Researcher: The target is a DUF3168 domain-containing protein from Sphingomonas: MTPQDAIAGAVRAALAGRATLAAQVNGVFDAPPVRAARPYLLVDEPVLTDWSTKDQDGREVRIAVLVQDSGPTRGRVRGLAADVEAAVGAMSPALAGGWRIVSRVLLRNRVVAEDEMRLSAVVEFRVRMLRTAA

The starting binder is a nanobody: QVQLVESGGGVVQPGRSLRLSCAASGFTSVLFELGWYRQAPGKQRELVASIDYLIGTINYADSVKGRFTISRDNSKNTMYLQMNSLKPEDTAVYYCAKESTDAYDDETYWGQGTQVTVSS

Backbone model:
């Protein structure tokens, strides 16, 4: 189990398991979908750097979740972005492959508009995680 | 690794057109913009046009609005700049750039540049 799989899987599971997101979004994707009705969520590829100690494997990870939304006002995209924050913030620190989250920090939450009708939010976290030696 | 390769520069007369291409590769994140910048002798590098990779938001410098069009072909990871009604003040080295919109990565990648000269 790669550290990428461990963290990306946990994020997707946390998003899918949050009832307020599941009730509103048409899917949670790990690559830009060819066709999907808005709103939907996209989990961007994690960016990992080494964060190992002498005795433990470690990774520092940037996680980004995009909310691809539509509509003339920002109320829904803001609410979905807040739910994404809450889902990632509340996810279990125990990950697959023996990885464990030891810190997570919101980096930013921003709304971006392509035009009046196409709205997106980008929610980014820094996660630090360690693996207990096998 | 990110690689950017420009083509399409040259020498043309005022009022003519050129089309620049930027072949881009090595992306892992979808959080970035592709853009065209230009630098005339003795001047600072300035943004000409940009496009957000995923979201698709396009921006133009005021001096080129209505004359230049940025576009992309995602199947080829290629960005284009169609430059119409060229003027002598458009003379510059044009650079393709990839700029992260990621809060974590602040790197900008530049191509080598392609010369555009507009003279009679």
């Amino acid at each position: 189990m790669t550290p990428q799989d461990a963290i990306a899987g946990a994020v997707r599971a946390a998003l899918a398991g949050r009832a307020t997101l599941a009730a509103q979004v048409n899917g949670v994707f790990d690559a830009p979908p060819v066709r999907a009705a808005r709103p939907y969520l996209l989990v961007d590829e994690p960016v990992l750097t080494d964060w190992s100690t002498k005795d433990q494997d470690g990774r520092e990870v940037r996680i980004a979740v995009l909310v691809q939304d539509s509509g003339p006002t920002r109320g829904r995209v803001r609410g979905l972005a807040a739910d994404v924050e809450a889902a990632v913030g509340a996810m279990s620190p125990a990950l697959a492959g023996g990885w464990r989250i030891v810190s997570r920090v919101l980096l930013r939450n921003r709304v971006v508009a392509e035009d009046e009708m196409r709205l997106s939010a980008v929610v980014e976290f820094r996660v630090r995680m360690l693996r207990t030696a096998a | 690794q990110v690689q950017l390769v420009e083509s399409g520069g040259g020498v043309v007369q005022p009022g003519r057109s050129l089309r620049l291409s930027c072949a881009a590769s090595g992306f892992t994140s979808v959080l970035f913009e592709l853009g065209w910048y230009r630098q005339a002798p003795g001047k600072q590098r300035e943004l000409v046009a940009s496009i957000d990779y995923l979201i698709g938001t396009i921006n133009y410098a005021d001096s080129v609005k209505g004359r230049f069009t940025i576009s992309r072909d995602n199947s080829k990871n290629t960005m284009y700049l169609q430059m119409n009604s060229l003027k002598p003040e458009d003379t510059a080295v044009y650079y393709c750039a990839k700029e992260s919109t990621d809060a974590y990565d602040d790197e900008t990648y530049w191509g080598q540049g392609t010369q555009v000269t507009v003279s009679s």

How does it sit?

Modeller: All structures and binding effects here are computed, not measured. Numbering runs sequentially along each chain, with no antibody scheme.

The binder lies mostly across target strands. In CDR1, Ser29 and Val30 hydrogen-bond to target Asp44, while Leu31 rests on target Leu66 and Val122. In CDR2, Leu54 meets target Pro32, and Ile55 meets target Val112 and Ser120. CDR3 residues 101 to 104 face a charged target patch that includes Arg62, Arg108 and Glu124.

Researcher: Taking that as the working design, would mutating isoleucine 55 to valine hurt the binder's grip?

Modeller: Yes, it is predicted to weaken binding. Valine is a carbon shorter and may fall short of target Val112 and Ser120, though the variant has no reliable pose to confirm this.

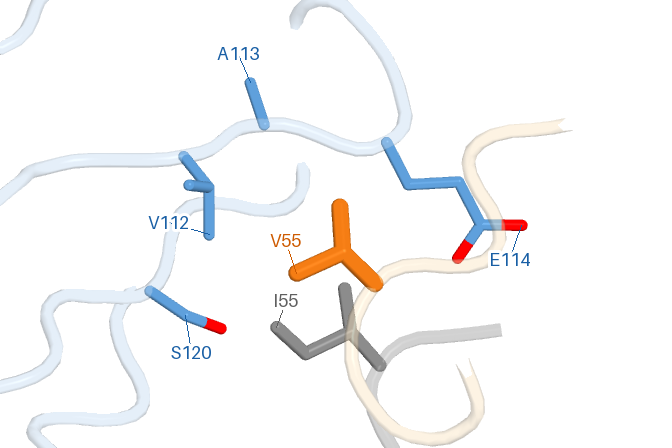
Isoleucine 55 to valine, with the old side chain gray, the new one orange, and target residues including Val112 and Ser120 blue. Here and below, any dashes link polar atoms that lie close in one sampled model; the description keeps to bonds found in a majority of the models.

Researcher: Is binding enhanced by isoleucine 55 to phenylalanine?

Modeller: No, predicted binding is diminished. The pose is again uncertain, but a rigid ring may fit poorly where isoleucine nestles against target Val112. Ile55 stays.

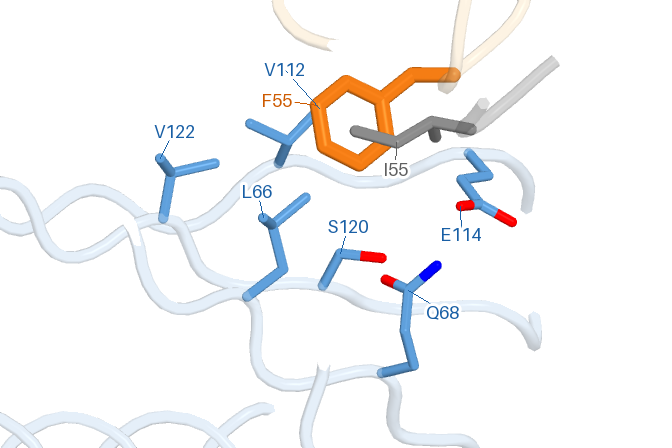
Isoleucine 55 to phenylalanine, near target Leu66, Val112 and Ser120.

Researcher: Summarise the consequence of aspartate 102 to arginine, in CDR3.

Modeller: Greatly enhanced binding is predicted, and this becomes the working design. Aspartate pairs with target Arg62 but sits near the like charge of Glu124. Arginine instead forms a salt bridge with target Asp44 and a hydrogen bond to the Glu45 backbone. Longer reach and relief from repulsion probably outweigh binder Tyr104 losing its contacts with target Glu60 and Arg62.

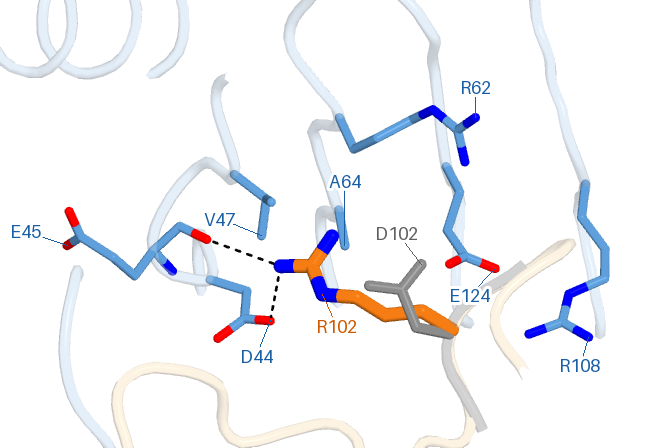
Aspartate 102 to arginine, among target Asp44, Glu45, Arg62 and Glu124.

Researcher: Would alanine 103 to proline, next along the loop, strengthen the grip?

Modeller: No, the modelled grip weakens sharply, so Ala103 stays. Alanine lies against target Arg108 and makes a backbone hydrogen bond to Glu124. Proline has no amide hydrogen to donate, a plausible cause, although no dependable pose emerges.

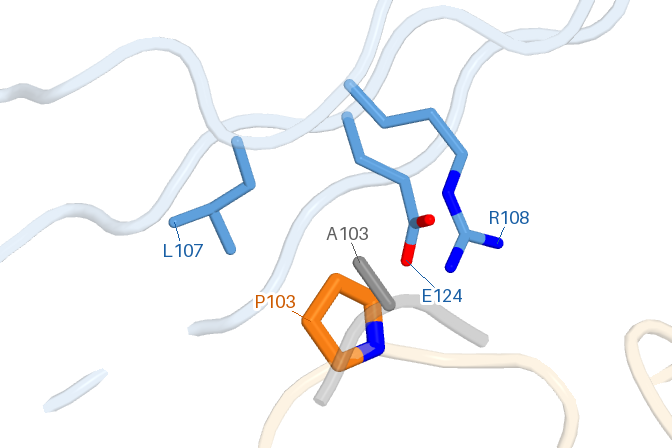
Alanine 103 to proline, beside target Leu107, Arg108 and Glu124.

Researcher: What is the expected outcome of glycine 56 to valine, in CDR2?

Modeller: Likely much impaired relative to the working design, which keeps glycine. Gly56 only grazes target Glu114, and the variant cannot be placed with confidence. A branched side chain may crowd the site or strain the loop.

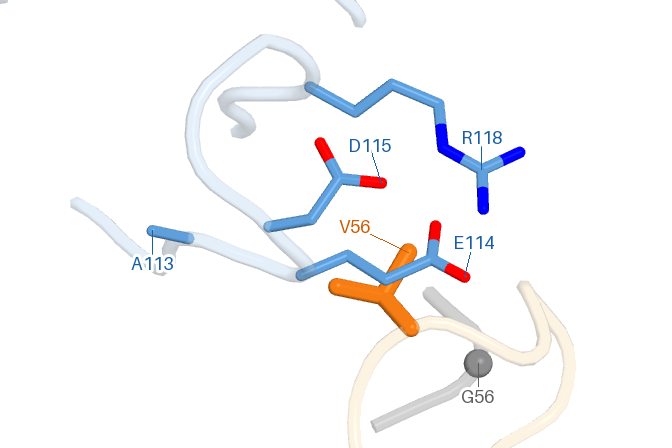
Glycine 56 to valine, laid onto the earlier design's pose, near target Ala113, Glu114 and Asp115.

Researcher: Would tyrosine 104 to tryptophan, in CDR3, hurt the grip?

Modeller: No, predicted binding holds steady. Tyrosine now leans on target Leu107, whereas tryptophan lies against Arg62, Ile63 and Glu124, and binder Ala103 also settles against Glu124. The trade appears even, and Tyr104 stays.

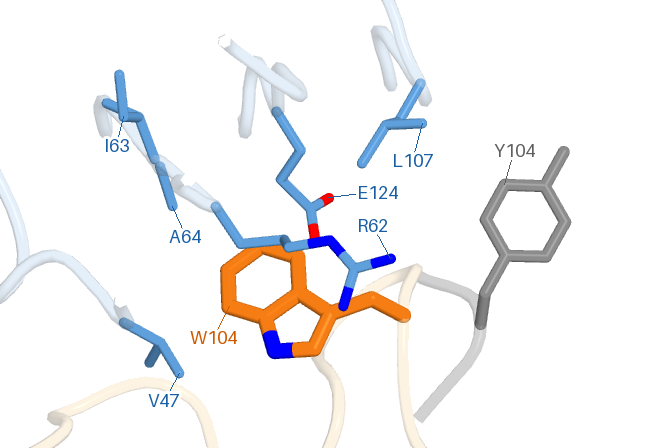
Tyrosine 104 to tryptophan, with target Arg62, Ile63, Leu107 and Glu124.

Researcher: Is binding enhanced by leucine 54 to isoleucine, in CDR2?

Modeller: Yes, it is predicted to be, and the mutation is carried forward. Both side chains touch target Pro32, Leu42 and Leu66, but Ile54 adds a backbone hydrogen bond to target Gln68. Binder Ala103 also gains contact with target Leu107. Branching nearer the backbone may position the loop better while preserving its hydrophobic fit.

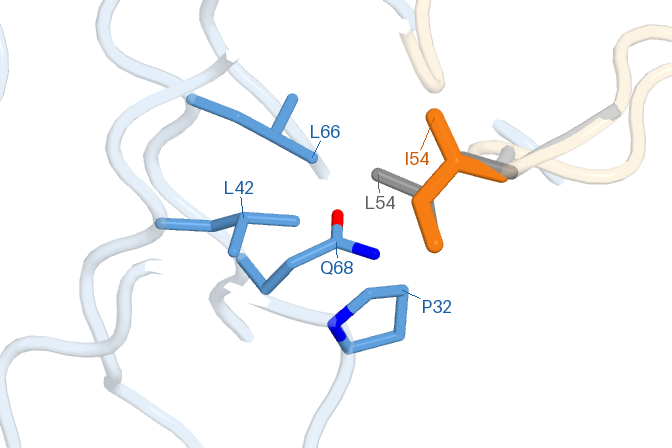
Leucine 54 to isoleucine, with target Pro32, Leu42, Leu66 and Gln68.

Researcher: Summarise the effect of threonine 101 to aspartate, in CDR3.

Modeller: Greatly reduced binding is predicted, so Thr101 stays. Its backbone hydrogen bond to target Arg108 gives way to salt bridges with Arg62 and Arg108. Binder Ile55 loses target Leu66, though other packing is gained. These contacts do not readily explain so large a drop.

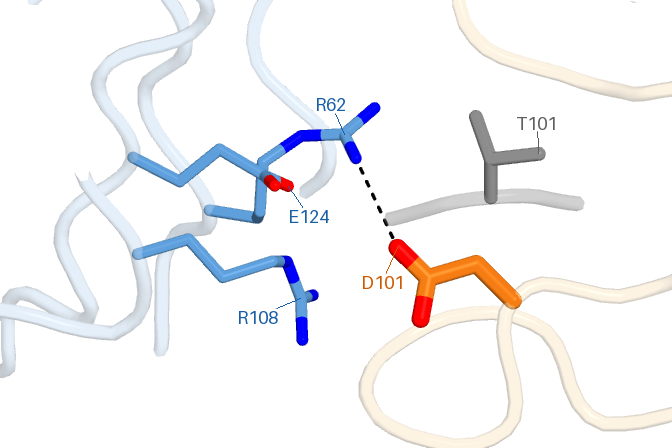
Threonine 101 to aspartate, with the old binder laid onto the new pose, near target Arg62, Arg108 and Glu124.

Researcher: Would arginine 102 to glutamine strengthen the grip?

Modeller: No, computed binding stays roughly where it was. Glutamine gives up the bridge to target Asp44 and the bonds to the Glu45 and Arg62 backbones, merely brushing its neighbours. Binder Ala103 gains a backbone hydrogen bond to target Arg62, which may compensate. Arg102 stays, but this step suggests that removing aspartate matters more than adding a positive charge.

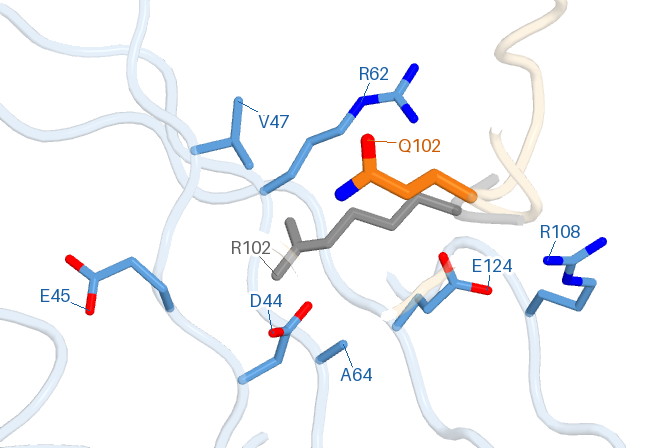
Arginine 102 to glutamine, among target Asp44, Val47, Arg62 and Glu124.

Researcher: What should we expect from aspartate 52 to glycine, in CDR2?

Modeller: Improved binding is expected, and Gly52 joins the working design. Neither residue has a lasting target contact, yet binder Arg102 gains packing against target Ala64 and a salt bridge with Glu124. The effect is presumably indirect, perhaps a freer loop letting the binder settle differently.

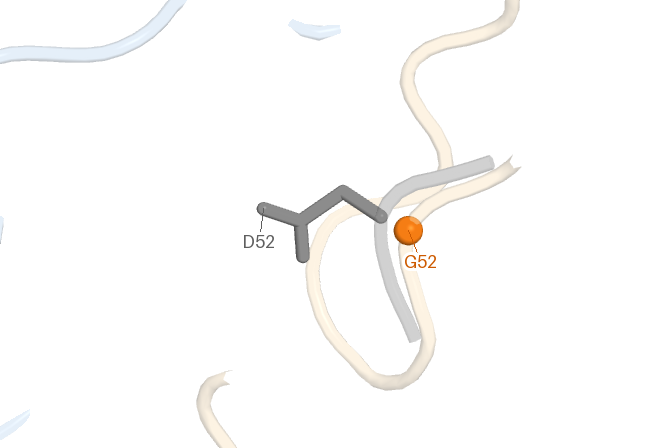
Aspartate 52 to glycine, with no target residue close enough to be drawn.

Researcher: Would glycine 56 to alanine hurt the grip?

Modeller: No, it is predicted to hold steady. Glycine's backbone now hydrogen-bonds to target Glu114, while alanine only skims that residue. A methyl group seems tolerable here, unlike valine's bulk. Gly56 stays.

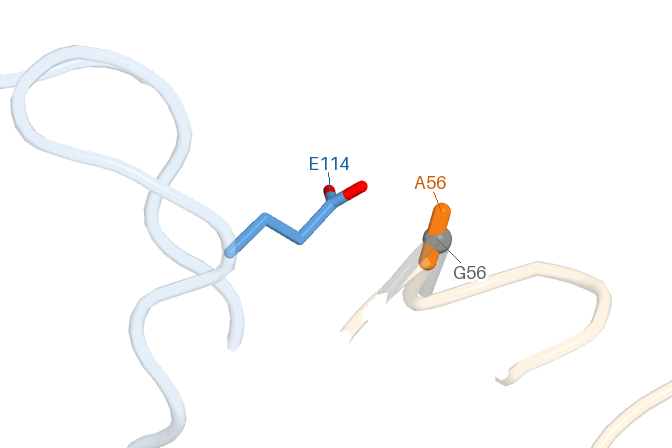
Glycine 56 to alanine, beside target Glu114.

Researcher: Is binding enhanced by alanine 103 to glutamate?

Modeller: No, modelled binding is diminished, and alanine stays. Glutamate keeps alanine's contacts with target Leu107, Arg108 and Glu124 and adds a salt bridge to Arg108. However, it puts negative charge beside Glu124, and binder Arg102 loses its hold on target Ala64 and Glu124. Those costs probably exceed the gain.

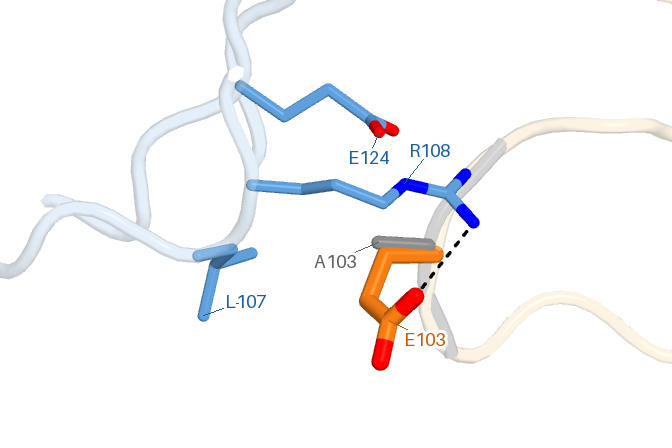
Alanine 103 to glutamate, with target Leu107, Arg108 and Glu124.

Researcher: Summarise the consequence of isoleucine 55 to histidine.

Modeller: Much reduced binding is predicted, so Ile55 remains. Histidine keeps target Val112, touches Glu114 and hydrogen-bonds to Ser120, but loses Leu66. Binder Ile54 also loses its bond to target Gln68. Together with valine and phenylalanine, this suggests a site suited to isoleucine's size and aliphatic shape.

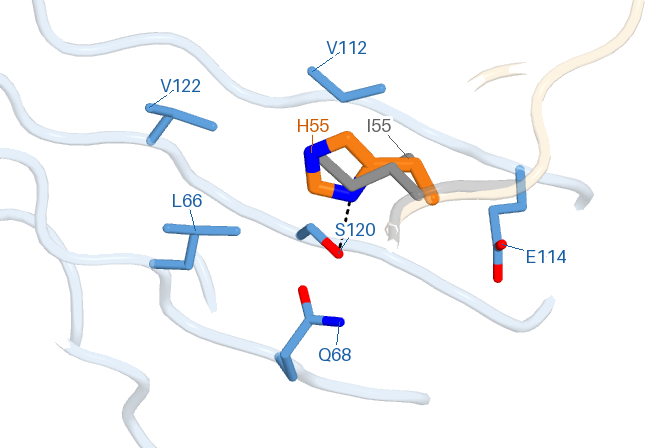
Isoleucine 55 to histidine, among target Leu66, Gln68, Val112, Glu114 and Ser120.

Researcher: On the present working design, would alanine 103 to proline strengthen the grip?

Modeller: No, the predicted grip is far weaker, and the mutation is dropped. Proline still lies against target Leu107 and Arg108 but touches Glu124 without the backbone hydrogen bond. Binder Thr101 loses its bond to target Arg110, and binder Arg102 its bridge to Glu124, so the disturbance seems to spread along CDR3.

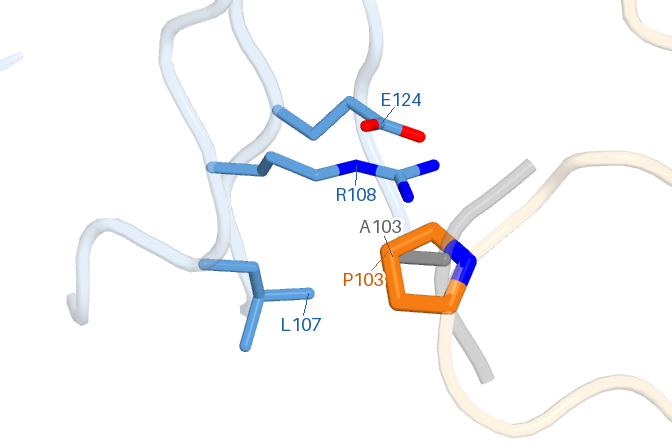
Alanine 103 to proline, with target Leu107, Arg108 and Glu124.

Researcher: Give the expected outcome of arginine 102 to tyrosine.

Modeller: Binding is expected to be severely impaired, so arginine stays. Tyrosine hydrogen-bonds to target Asp44 and rests on Arg62 and Ala64, but forfeits the salt bridges to Asp44 and Glu124 and the bonds to the target backbone. Since neutral glutamine is tolerated at an earlier step, the stiff ring may matter as well as the lost charge.

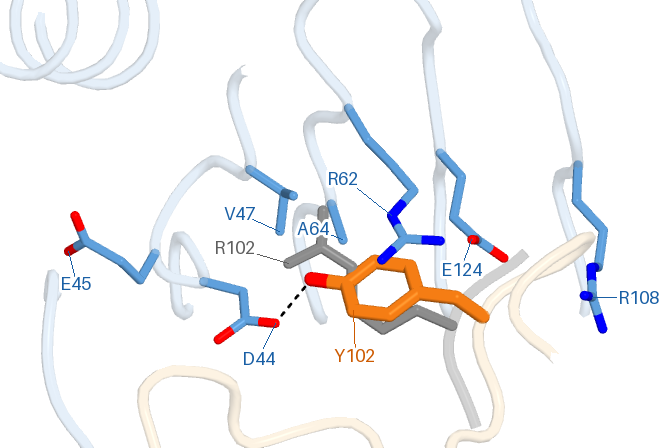
Arginine 102 to tyrosine, among target Asp44, Arg62, Ala64 and Glu124.

Researcher: Which design ranks best overall?

Modeller: The one combining aspartate 102 to arginine, leucine 54 to isoleucine and aspartate 52 to glycine. It is predicted to bind far better than the start, with a confidently modelled interface: QVQLVESGGGVVQPGRSLRLSCAASGFTSVLFELGWYRQAPGKQRELVASIGYIIGTINYADSVKGRFTISRDNSKNTMYLQMNSLKPEDTAVYYCAKESTRAYDDETYWGQGTQVTVSS

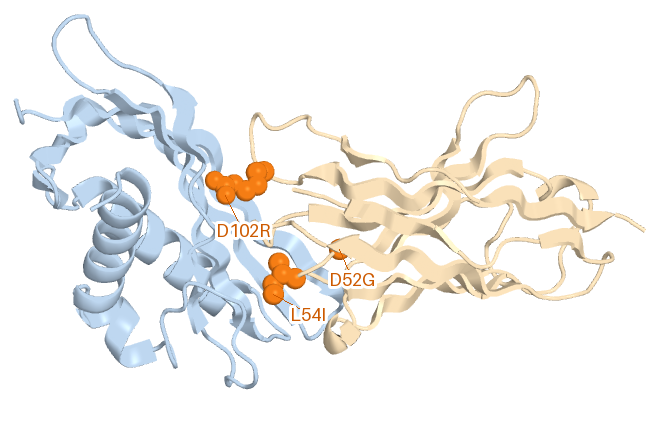
The whole final complex, with the target pale blue, the binder pale orange and side chains that differ from the start as orange spheres.

Researcher: What does this target want from a binder?

Modeller: The predictions favor aliphatic packing from CDR2, with Ile54 against target Pro32 and Leu66, and Ile55 against target Leu66, Val112 and Ser120. Around them, they favor glycine at 52 and glycine or alanine at 56. CDR1 residues 29 to 31 hold the area around target Asp44, though no mutation tests them.

In CDR3, they favor Thr101 and Ala103, whose backbones hydrogen-bond to the charged patch, and a long, flexible, polar residue at 102, either arginine or glutamine. Position 104 accepts tyrosine or tryptophan.

They disfavor rings or a shorter side chain at 55, valine at 56, tyrosine at 102 and proline at 103. Acidic residues at 101 to 103 also rank lower, even though each forms a salt bridge with a target arginine.